# Fitting a nanobody to the thioesterase YigI

An aspartate, charged amid largely nonpolar neighbours, marks a helix at this site on YigI, a medium/long-chain acyl-CoA thioesterase from Mycobacteriaceae. Every structure and binding outcome here is a prediction, with no measurement behind it.

Target: MTAPQSIRELFDQLGLQEVPSPDDTLTMEMPVDERVVNTAGGLQGGLIATMADVAAGQLAARSTAFGNAIATTDLFIRYLRPIKIGPARAVAAILRTGRRSVVVQVDIYRGNDDQLAATATVNFAAIDPPA

Starting nanobody: QVQLQESGGGLVQPGGSLTLSCAASGYTKSISEMGWFRQAPGKENEGVAAIIVVSGSTTYADSVKGRFTISRDNAKDTVYLRMNSLKPEDTAIYYCASRDFYSYPYNQFNYWGQGTQVTVSS

In silico complex, binder last:
């Protein structure tokens, strides 16, 4: 395994991937191993937030089909339980679509018992194409 | 990185059919969506059809709904565009494009093929 040359390579090395999900939702998973846990053995909170942002952003982008690109304006996350056994599973669903904004709910479950481990709301705004 | 190779373009009469192919290679594991765009002479590039890799869900531009079908062969990392009931206004260079699920800003297709010409005329 070589050092990643891009965010794409980093996420691939971490095993972050999309898995099948019911219509109108998007699900992403990440393995939990010693490279990604805090000293208590739980998946690092910033990586959980990263899962939430990526899952939400992908779902939000699909809702705008061929439209302008969108960017995260804010992310609010609540950590409820540690994720010591993976995969961590983030499930995104649209809460609201506005003219230039999308609000997405992301619930993150842990692998050992499928309990809710974190929940996030992620907001996106449309951005204009470069001149 | 990801490389995209289109094939299947050509000349066809109005009302005819044509199937385009796009083979992906490289870091294909990270591809979240593949699609087709087209650019007619003197016009802006426009989205035609897209498919979500993991689910198979599809999206079409209004101008092609009911006439074009996008599909994907997961085993070969290949996407197809079956074009039926072709019209002169479908004449364009057709580009295959892909997007990684962690590309930022979101909804930005970041890999593009070289394009294949489709010409619809009698």
């Amino acid at each position: 395994m070589t050092a990643p040359q891009s965010i794409r390579e980093l996420f691939d090395q971490l095993g972050l991937q999309e898995v099948p999900s019911p219509d109108d939702t998007l699900t992403m998973e990440m393995p939990v191993d010693e490279r990604v846990v805090n000293t208590a053995g739980g998946l690092q909170g910033g990586l959980i937030a990263t899962m939430a942002d990526v899952a939400a952003g992908q779902l939000a982008a699909r809702s705008t089909a061929f439209g302008n690109a969108i960017a995260t304006t804010d992310l609010f996350i609540r950590y409820l339980r540690p994720i010591k056994i993976g995969p961590a599973r983030a499930v995104a669903a649209i809460l609201r679509t506005g003219r230039r904004s999308v609000v997405v709910q992301v619930d993150i479950y842990r692998g050992n018992d499928d309990q809710l481990a974190a929940t996030a709301t992620v907001n996106f705004a449309a951005i204009d194409p470069p001149a | 990185q990801v490389q995209l190779q289109e094939s299947g373009g050509g000349l066809v009469q109005p009302g005819g059919s044509l199937t385009l192919s796009c083979a992906a290679s490289g870091y294909t594991k990270s591809i979240s969506e593949m699609g087709w765009f087209r650019q007619a002479p003197g016009k802006e590039n426009e989205g035609v059809a897209a498919i979500i890799v993991v689910s198979g869900s599809t999206t079409y531009a209004d101008s092609v709904k009911g006439r074009f079908t996008i599909s994907r062969d997961n085993a070969k990392d290949t996407v197809y565009l079956r074009m039926n009931s072709l019209k002169p206004e479908d004449t364009a260079i057709y580009y295959c494009a892909s997007r990684d699920f962690y590309s930022y800003p979101y909804n930005q297709f970041n890999y593009w093929g070289q394009g294949t010409q489709v010409t619809v005329s009698s």

Numbering is sequential along each chain, not an antibody scheme. Mutations are always in the nanobody, and YigI residues are marked "target". Each round modifies the parent, the best design so far.

## Round 1: p.Tyr102Phe/p.Asn107Gly/p.Phe109Trp

Q: What do these CDR3 mutations do?

A: The modelled interaction gets much stronger, and this becomes the parent. Phe102 keeps tyrosine's packing against target Ile7, Arg8 and Phe11. Gly107 gives up hydrogen bonds to target Thr64 and Gly67, while Trp109 finds no steady partner. Pro105 now reaches target Ala69, perhaps because glycine lets the loop settle, but no mutation can be credited alone.

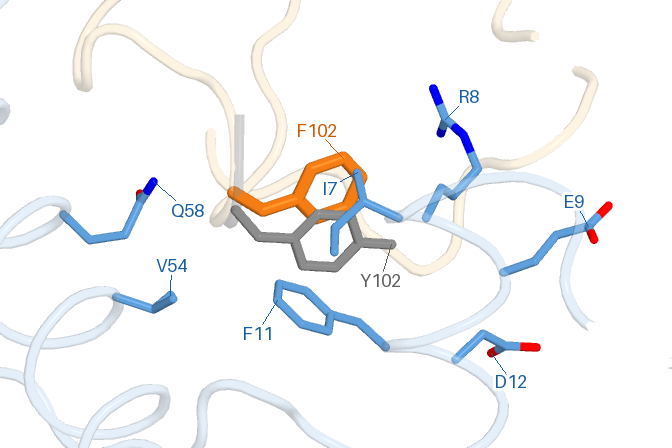
p.Tyr102Phe near target Ile7, Arg8 and Phe11, with the old side chain gray, the new orange and the target blue. Each close-up shows one of several predicted models, with close polar atoms joined by dashes; only those that persist from model to model count as bonds in the text.

## Round 2: p.Phe101Pro/p.Phe102Tyr

Q: How do proline and tyrosine fare in CDR3?

A: They are predicted to impair binding. Phe101 lay against target Phe11, Leu16, Met28, Val54 and Gln58; proline reaches only Gln58. Tyr102 hydrogen-bonds to the target Leu16 backbone, apparently too little compensation for the lost nonpolar contact.

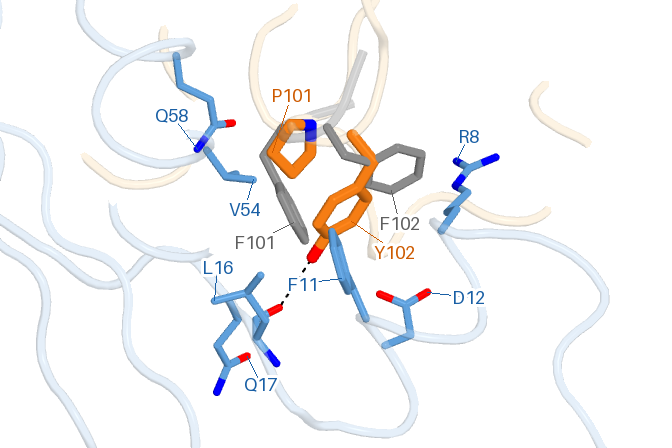
p.Phe101Pro/p.Phe102Tyr beside target Phe11, Leu16 and Gln58.

## Round 3: p.Glu33Met/p.Val54Ile/p.Phe101Leu

Q: What follows from a mutation in each CDR?

A: This design is more likely to bind, by the model, and becomes the parent. Leu101 rests on target Glu18, Met28 and Gln58, bonding its backbone to Gln58. Phe102 takes over target Leu16 and Val54, so the pair may share the surface better. Ile54 keeps valine's contacts, and Met33 only grazes the target.

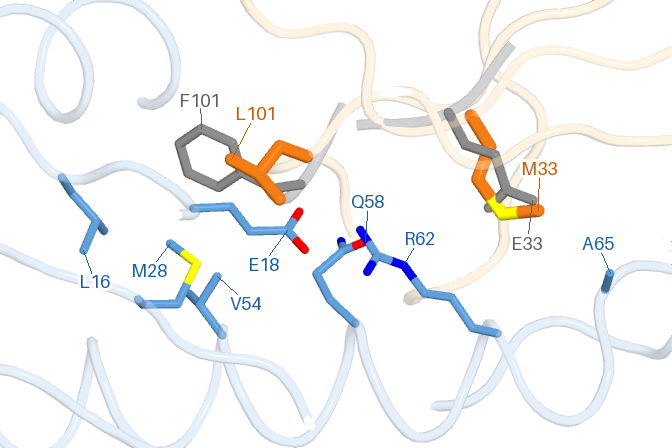
p.Phe101Leu/p.Glu33Met with target Met28, Gln58 and Arg62.

## Round 4: p.Phe102Arg/p.Tyr106Phe

Q: What if CDR3 gains a charge and sheds a hydroxyl?

A: The modelled interaction gets much weaker. Phe106 retains most of tyrosine's packing but loses its hydrogen bonds to target Asp53, possibly leaving that carboxylate covered and unpartnered. Arg102 forms a salt bridge with target Asp12 but stops packing against target Leu16 and Val54.

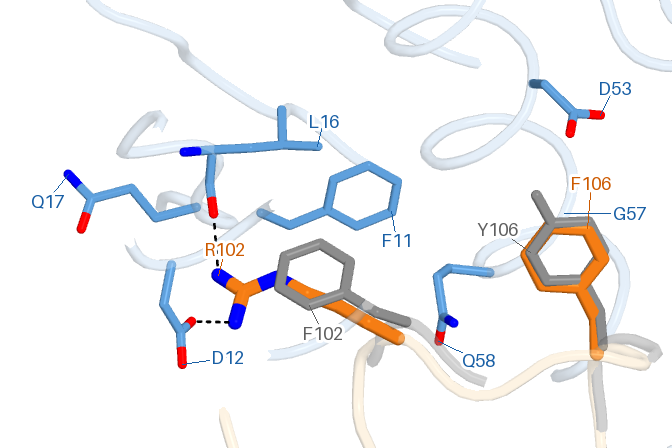
p.Tyr106Phe/p.Phe102Arg near target Asp12, Leu16 and Asp53.

## Round 5: p.Trp109Met/p.Asn110Trp

Q: Can CDR3's tryptophan move one place along?

A: The move is predicted to impair binding severely. Trp109 and Arg99 both lose hydrogen bonds to the target Ala65 backbone, and neither new residue makes steady contact. Trp109 may also support the loop's shape.

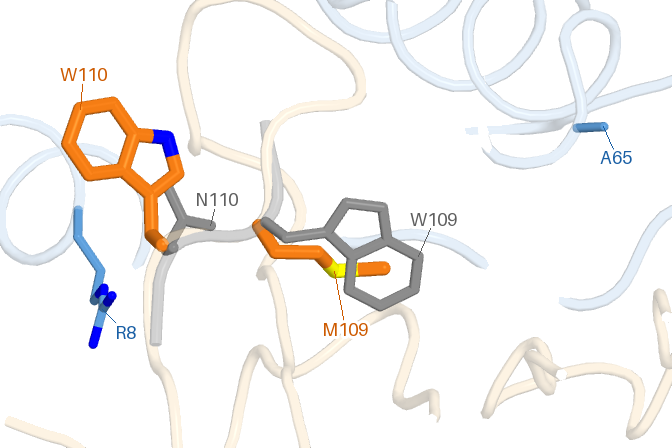
p.Trp109Met/p.Asn110Trp with target Arg8 and Ala65.

## Round 6: p.Arg99Asn/p.Pro105Trp/p.Tyr106Arg

Q: How does this reworked CDR3 compare?

A: It is far less likely to bind, by the model. The parent's Arg99 bonds to target Ala65, Pro105 meets target Ala69 and Ile127, and Tyr106 engages target Asp53. The variant cannot be placed reliably, so its contacts offer no explanation.

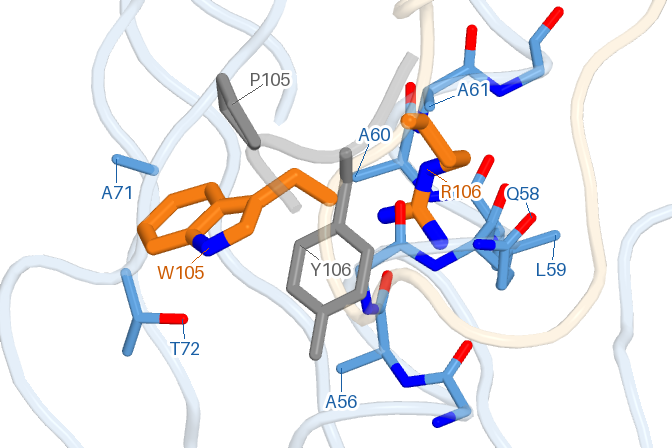
p.Tyr106Arg/p.Pro105Trp, laid onto the parent's pose, near target Gly57, Gln58 and Ala71.

## Round 7: p.Ser32Asp/p.Arg99Trp/p.Tyr106Ile

Q: What comes of an acidic CDR1 and a less polar CDR3?

A: The modelled interaction weakens sharply. Ile106 still touches target Gly57, Ile70 and Phe124 but abandons target Asp53. Asp32 pairs with target Arg62 yet approaches the like charge of target Glu18. Trp99 trades a hydrogen bond to target Ala65 for packing.

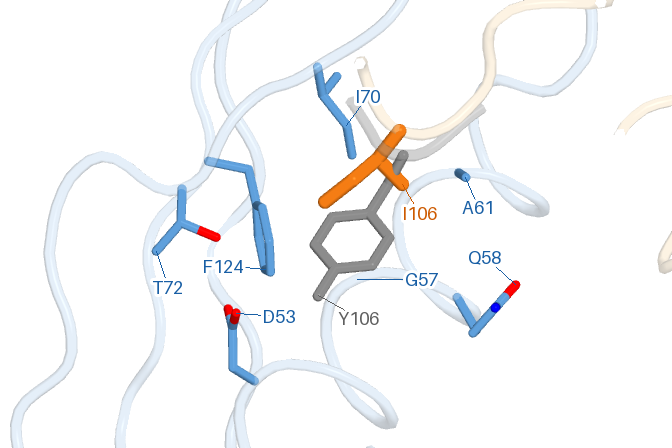
p.Tyr106Ile among target Asp53, Gly57, Ile70 and Phe124.

## Round 8: p.Ile54Pro/p.Tyr104Phe/p.Tyr106Lys

Q: What happens when CDR2 gains proline and these CDR3 tyrosines change?

A: Predicted binding is greatly impaired. Lys106 forms a salt bridge with target Asp53 but packs less widely than tyrosine, suggesting that charge cannot replace the ring. Phe104 loses the hydrogen bond to the target Thr72 backbone, and Pro54 releases target Val19 and Pro20.

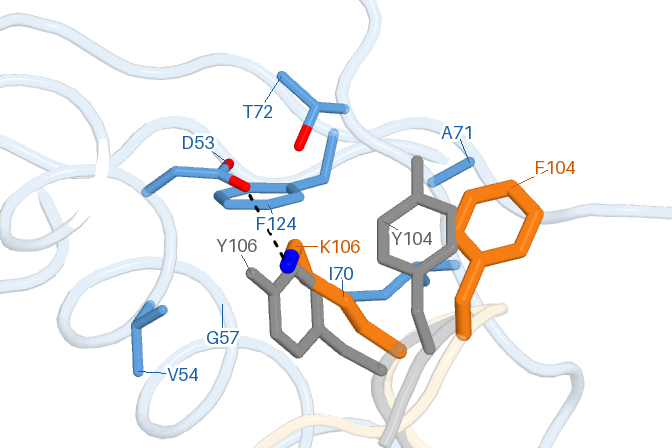
p.Tyr106Lys/p.Tyr104Phe beside target Asp53, Ala71 and Thr72.

## Round 9: p.Ser32Lys/p.Arg99Phe/p.Ser103Gly

Q: How do these CDR1 and CDR3 mutations fare?

A: By the model, binding becomes much less likely. Phe99 cannot supply arginine's hydrogen bond to target Ala65, and Leu101 leaves target Glu18. Lys32 and Gly103, like the serines before them, only brush the target. These modest changes do not fully explain the drop.

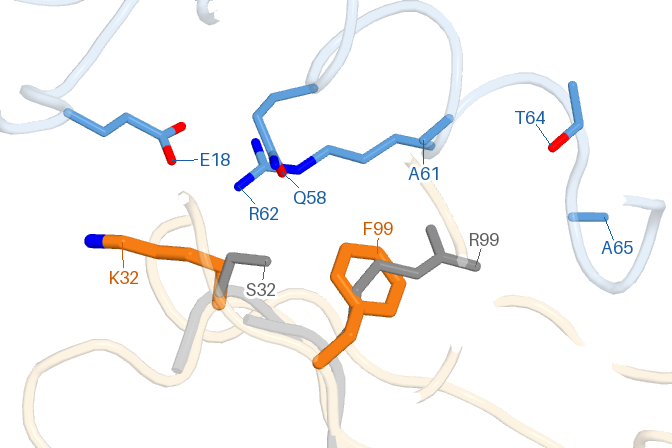
p.Arg99Phe/p.Ser32Lys near target Glu18, Arg62 and Ala65.

## Round 10: p.Leu101Phe/p.Phe102Tyr/p.Pro105Gly

Q: What if CDR3 regains its original rings and loses its proline?

A: The modelled interaction is far weaker. Phe101 keeps only target Gln58, and Tyr102 exchanges packing on target Leu16 and Val54 for a bond to Leu16's backbone. Gly105 scarcely meets the target, and Tyr104 detaches from target Ala71 and Thr72, perhaps because the loop loosens.

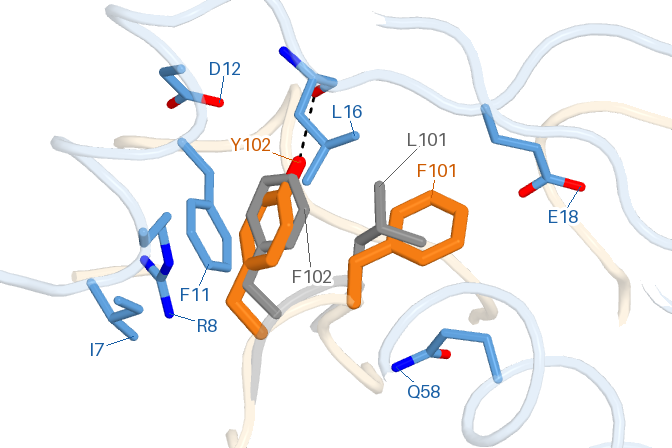
p.Phe102Tyr/p.Leu101Phe with target Phe11, Leu16 and Gln58.

## Round 11: p.Asp100Glu/p.Gln108Val

Q: Do a longer acid and a valine matter in CDR3?

A: Predicted binding is essentially unchanged, and the parent stays. Glu100 preserves the salt bridge with target Arg8, while position 108 only skims target Ala69 either way.

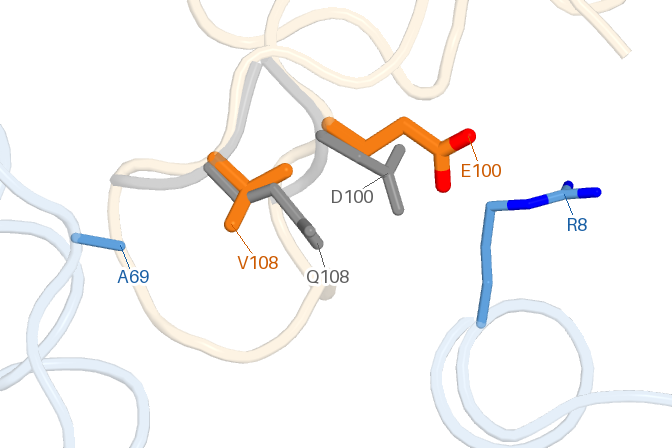
p.Asp100Glu/p.Gln108Val beside target Arg8 and Ala69.

## Round 12: p.Ile54Phe/p.Gly107Ala

Q: What does extra bulk do in CDR2 and CDR3?

A: It is predicted to impair binding. Phe54 covers target Glu18, Val19 and Pro20, as isoleucine does, and Ala107 now presses on target Ala61. The contacts leave the decline unexplained, though the loop may prefer glycine's backbone freedom.

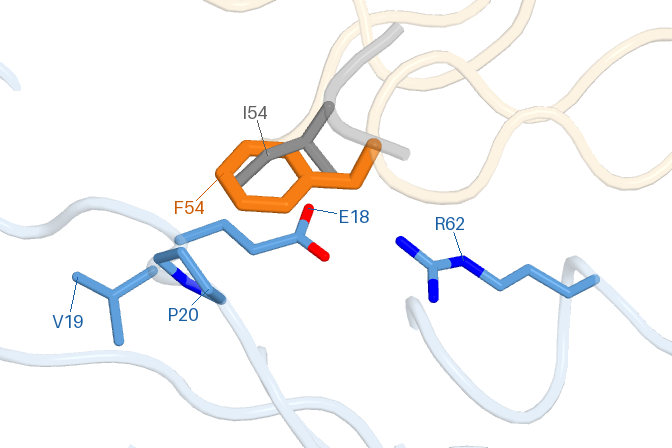
p.Ile54Phe against target Glu18, Val19 and Pro20.

## Round 13: p.Ser30Thr/p.Ser103Gly

Q: What follows from replacing these CDR1 and CDR3 serines?

A: The modelled interaction gets stronger, giving a new parent. Ser30 merely grazed target Arg8; threonine, with its added methyl, packs against target Arg8 and Asp12. Tyr27 gains target Glu9, and the Asp100 backbone bonds to target Gln58. Gly103 stays peripheral, and its presence here suggests it was not round 9's main problem.

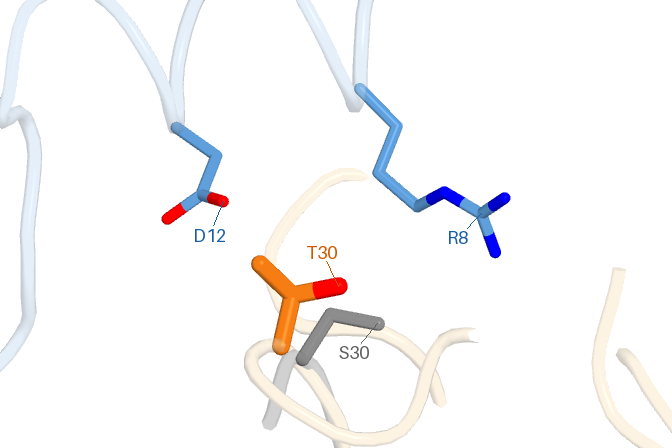
p.Ser30Thr beside target Arg8 and Asp12.

## Round 14: p.Met33Gly/p.Ile52Tyr/p.Pro105Trp

Q: How does resizing a residue in each CDR turn out?

A: The design is much less likely to bind, by the model. Trp105 adds target Ala71 to proline's contacts, while Tyr104 loses target Ala71 and Thr72, suggesting displacement. Tyr52 keeps target Arg62, and Gly33 loses a faint touch there.

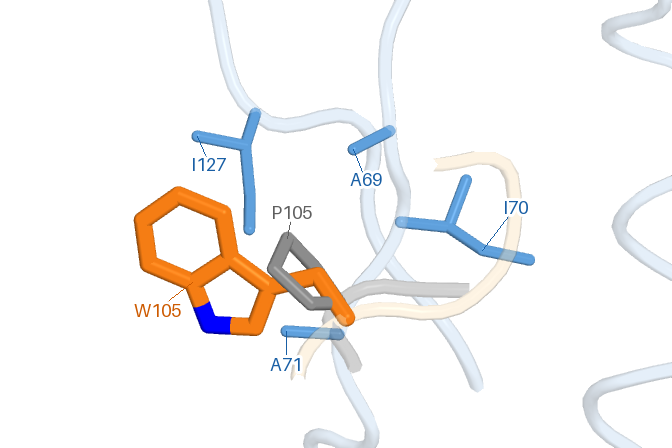
p.Pro105Trp among target Ala69, Ala71 and Ile127.

## Round 15: p.Lys29Arg/p.Asp100Asn/p.Gly107Phe

Q: What do arginine in CDR1 and an amide and ring in CDR3 bring?

A: They are predicted to impair binding heavily. Arg29 preserves the salt bridge with target Asp12, but Asn100 loses the backbone bond to target Gln58. Phe107 reaches target Ile70 and Tyr104 again detaches, so bulk may distort the loop.

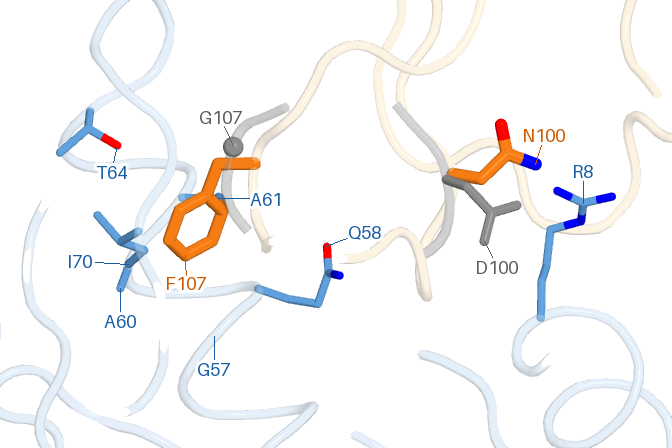
p.Gly107Phe/p.Asp100Asn with target Arg8, Ala61 and Ile70.

## Round 16: p.Thr59Ile/p.Trp109Lys/p.Tyr111Phe

Q: How do these CDR2 and CDR3 mutations compare?

A: The modelled interaction gets much weaker. The nanobody shifts, and neither Ile59 nor Lys109 keeps contact with target Ala65. Phe111 lacks the hydroxyl that bonded to target Arg8. Such peripheral contacts may help hold the orientation.

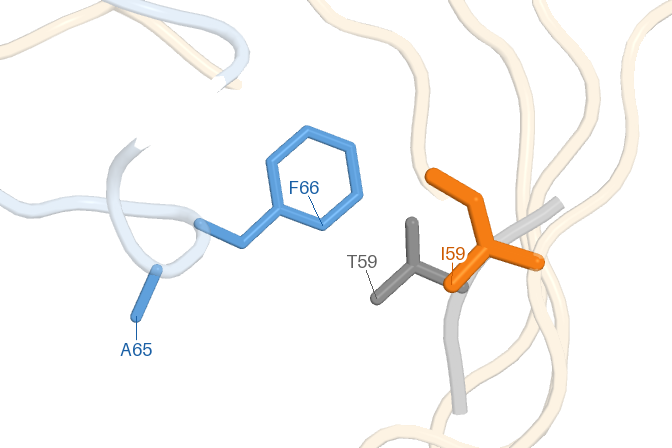
p.Thr59Ile near target Ala65 and Phe66.

## Round 17: p.Asp100Glu/p.Leu101Tyr/p.Phe102Met

Q: What happens when this CDR3 stretch is rewritten?

A: Binding is far less likely, by the model. Tyr101 bonds to the backbone of target Gln17 and Glu18 but leaves target Gln58. Met102 loses target Arg8, and Tyr27 and Thr30 leave target Asp12. Glu100, tolerated in round 11, forms a salt bridge with target Arg8, so its neighbours seem likelier causes.

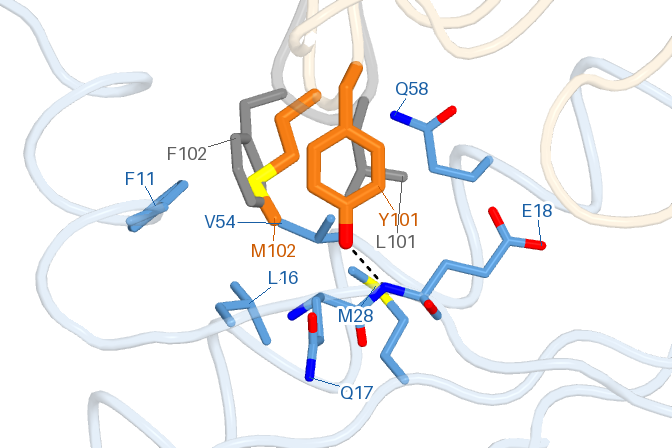
p.Leu101Tyr/p.Phe102Met beside target Leu16, Gln17 and Gln58.

## Round 18: p.Tyr27Gln/p.Thr30Glu/p.Tyr106Ser

Q: How do more polar side chains suit CDR1 and CDR3?

A: The modelled interaction weakens greatly. Ser106 has a hydroxyl but appears too short to reach target Asp53 or Phe124. Glu30 puts negative charge near target Asp12, which loses its bonds to positions 27 and 29. Gln27 bonds only to target Arg8.

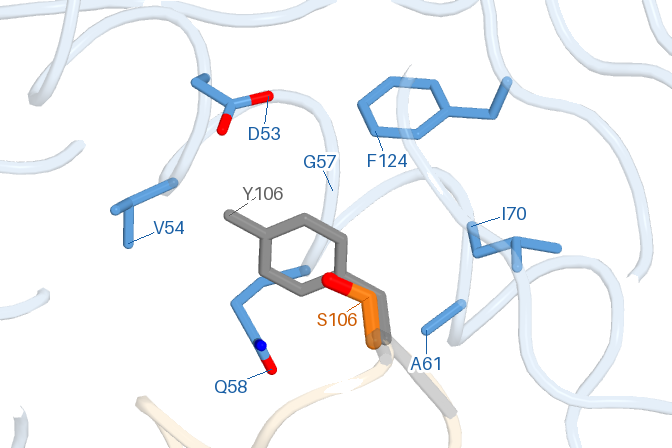
p.Tyr106Ser among target Asp53, Gly57 and Phe124.

## What the predictions favor

The best design comes from round 13 and carries the mutations of rounds 1 and 3. It has a confidently modelled interface and is predicted to bind far better than the start.

Final nanobody: QVQLQESGGGLVQPGGSLTLSCAASGYTKTISMMGWFRQAPGKENEGVAAIIVISGSTTYADSVKGRFTISRDNAKDTVYLRMNSLKPEDTAIYYCASRDLFGYPYGQWNYWGQGTQVTVSS

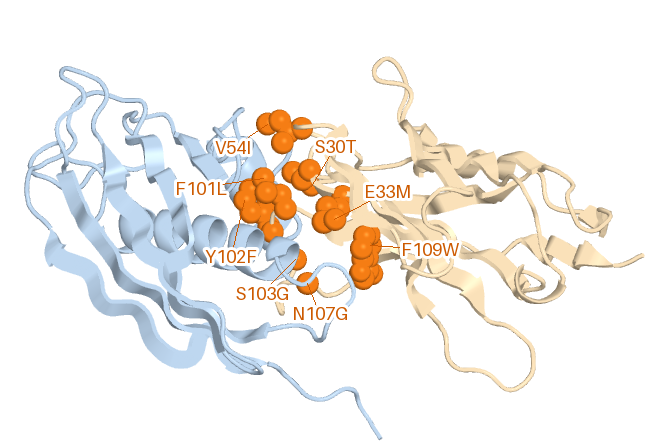
The final complex, with the target pale blue, the nanobody pale orange and side chains differing from the start as orange spheres.

Mutations always came in groups, so individual preferences are inferences. The clearest is Tyr106, whose hydroxyl meets target Asp53 while its ring packs against target Val54, Gly57, Ile70 and Phe124. Every design replacing it fares much worse in the model.

The predictions also favor nonpolar Leu101 and Phe102 over target Phe11, Leu16 and Met28, and Ile54 against target Glu18 to Pro20. Compact Pro105 and Gly107 seem to keep Tyr104 bonded to target Thr72. Tyr27, Lys29, Thr30, Asp100 and Tyr111 suit target Arg8 and Asp12, while Arg99 and Trp109 are worth keeping near target Ala65.

They disfavor bulk at 105 or 107, acids near target Asp12 or Glu18, and giving up nonpolar packing at 101 or 102 for a new hydrogen bond or salt bridge.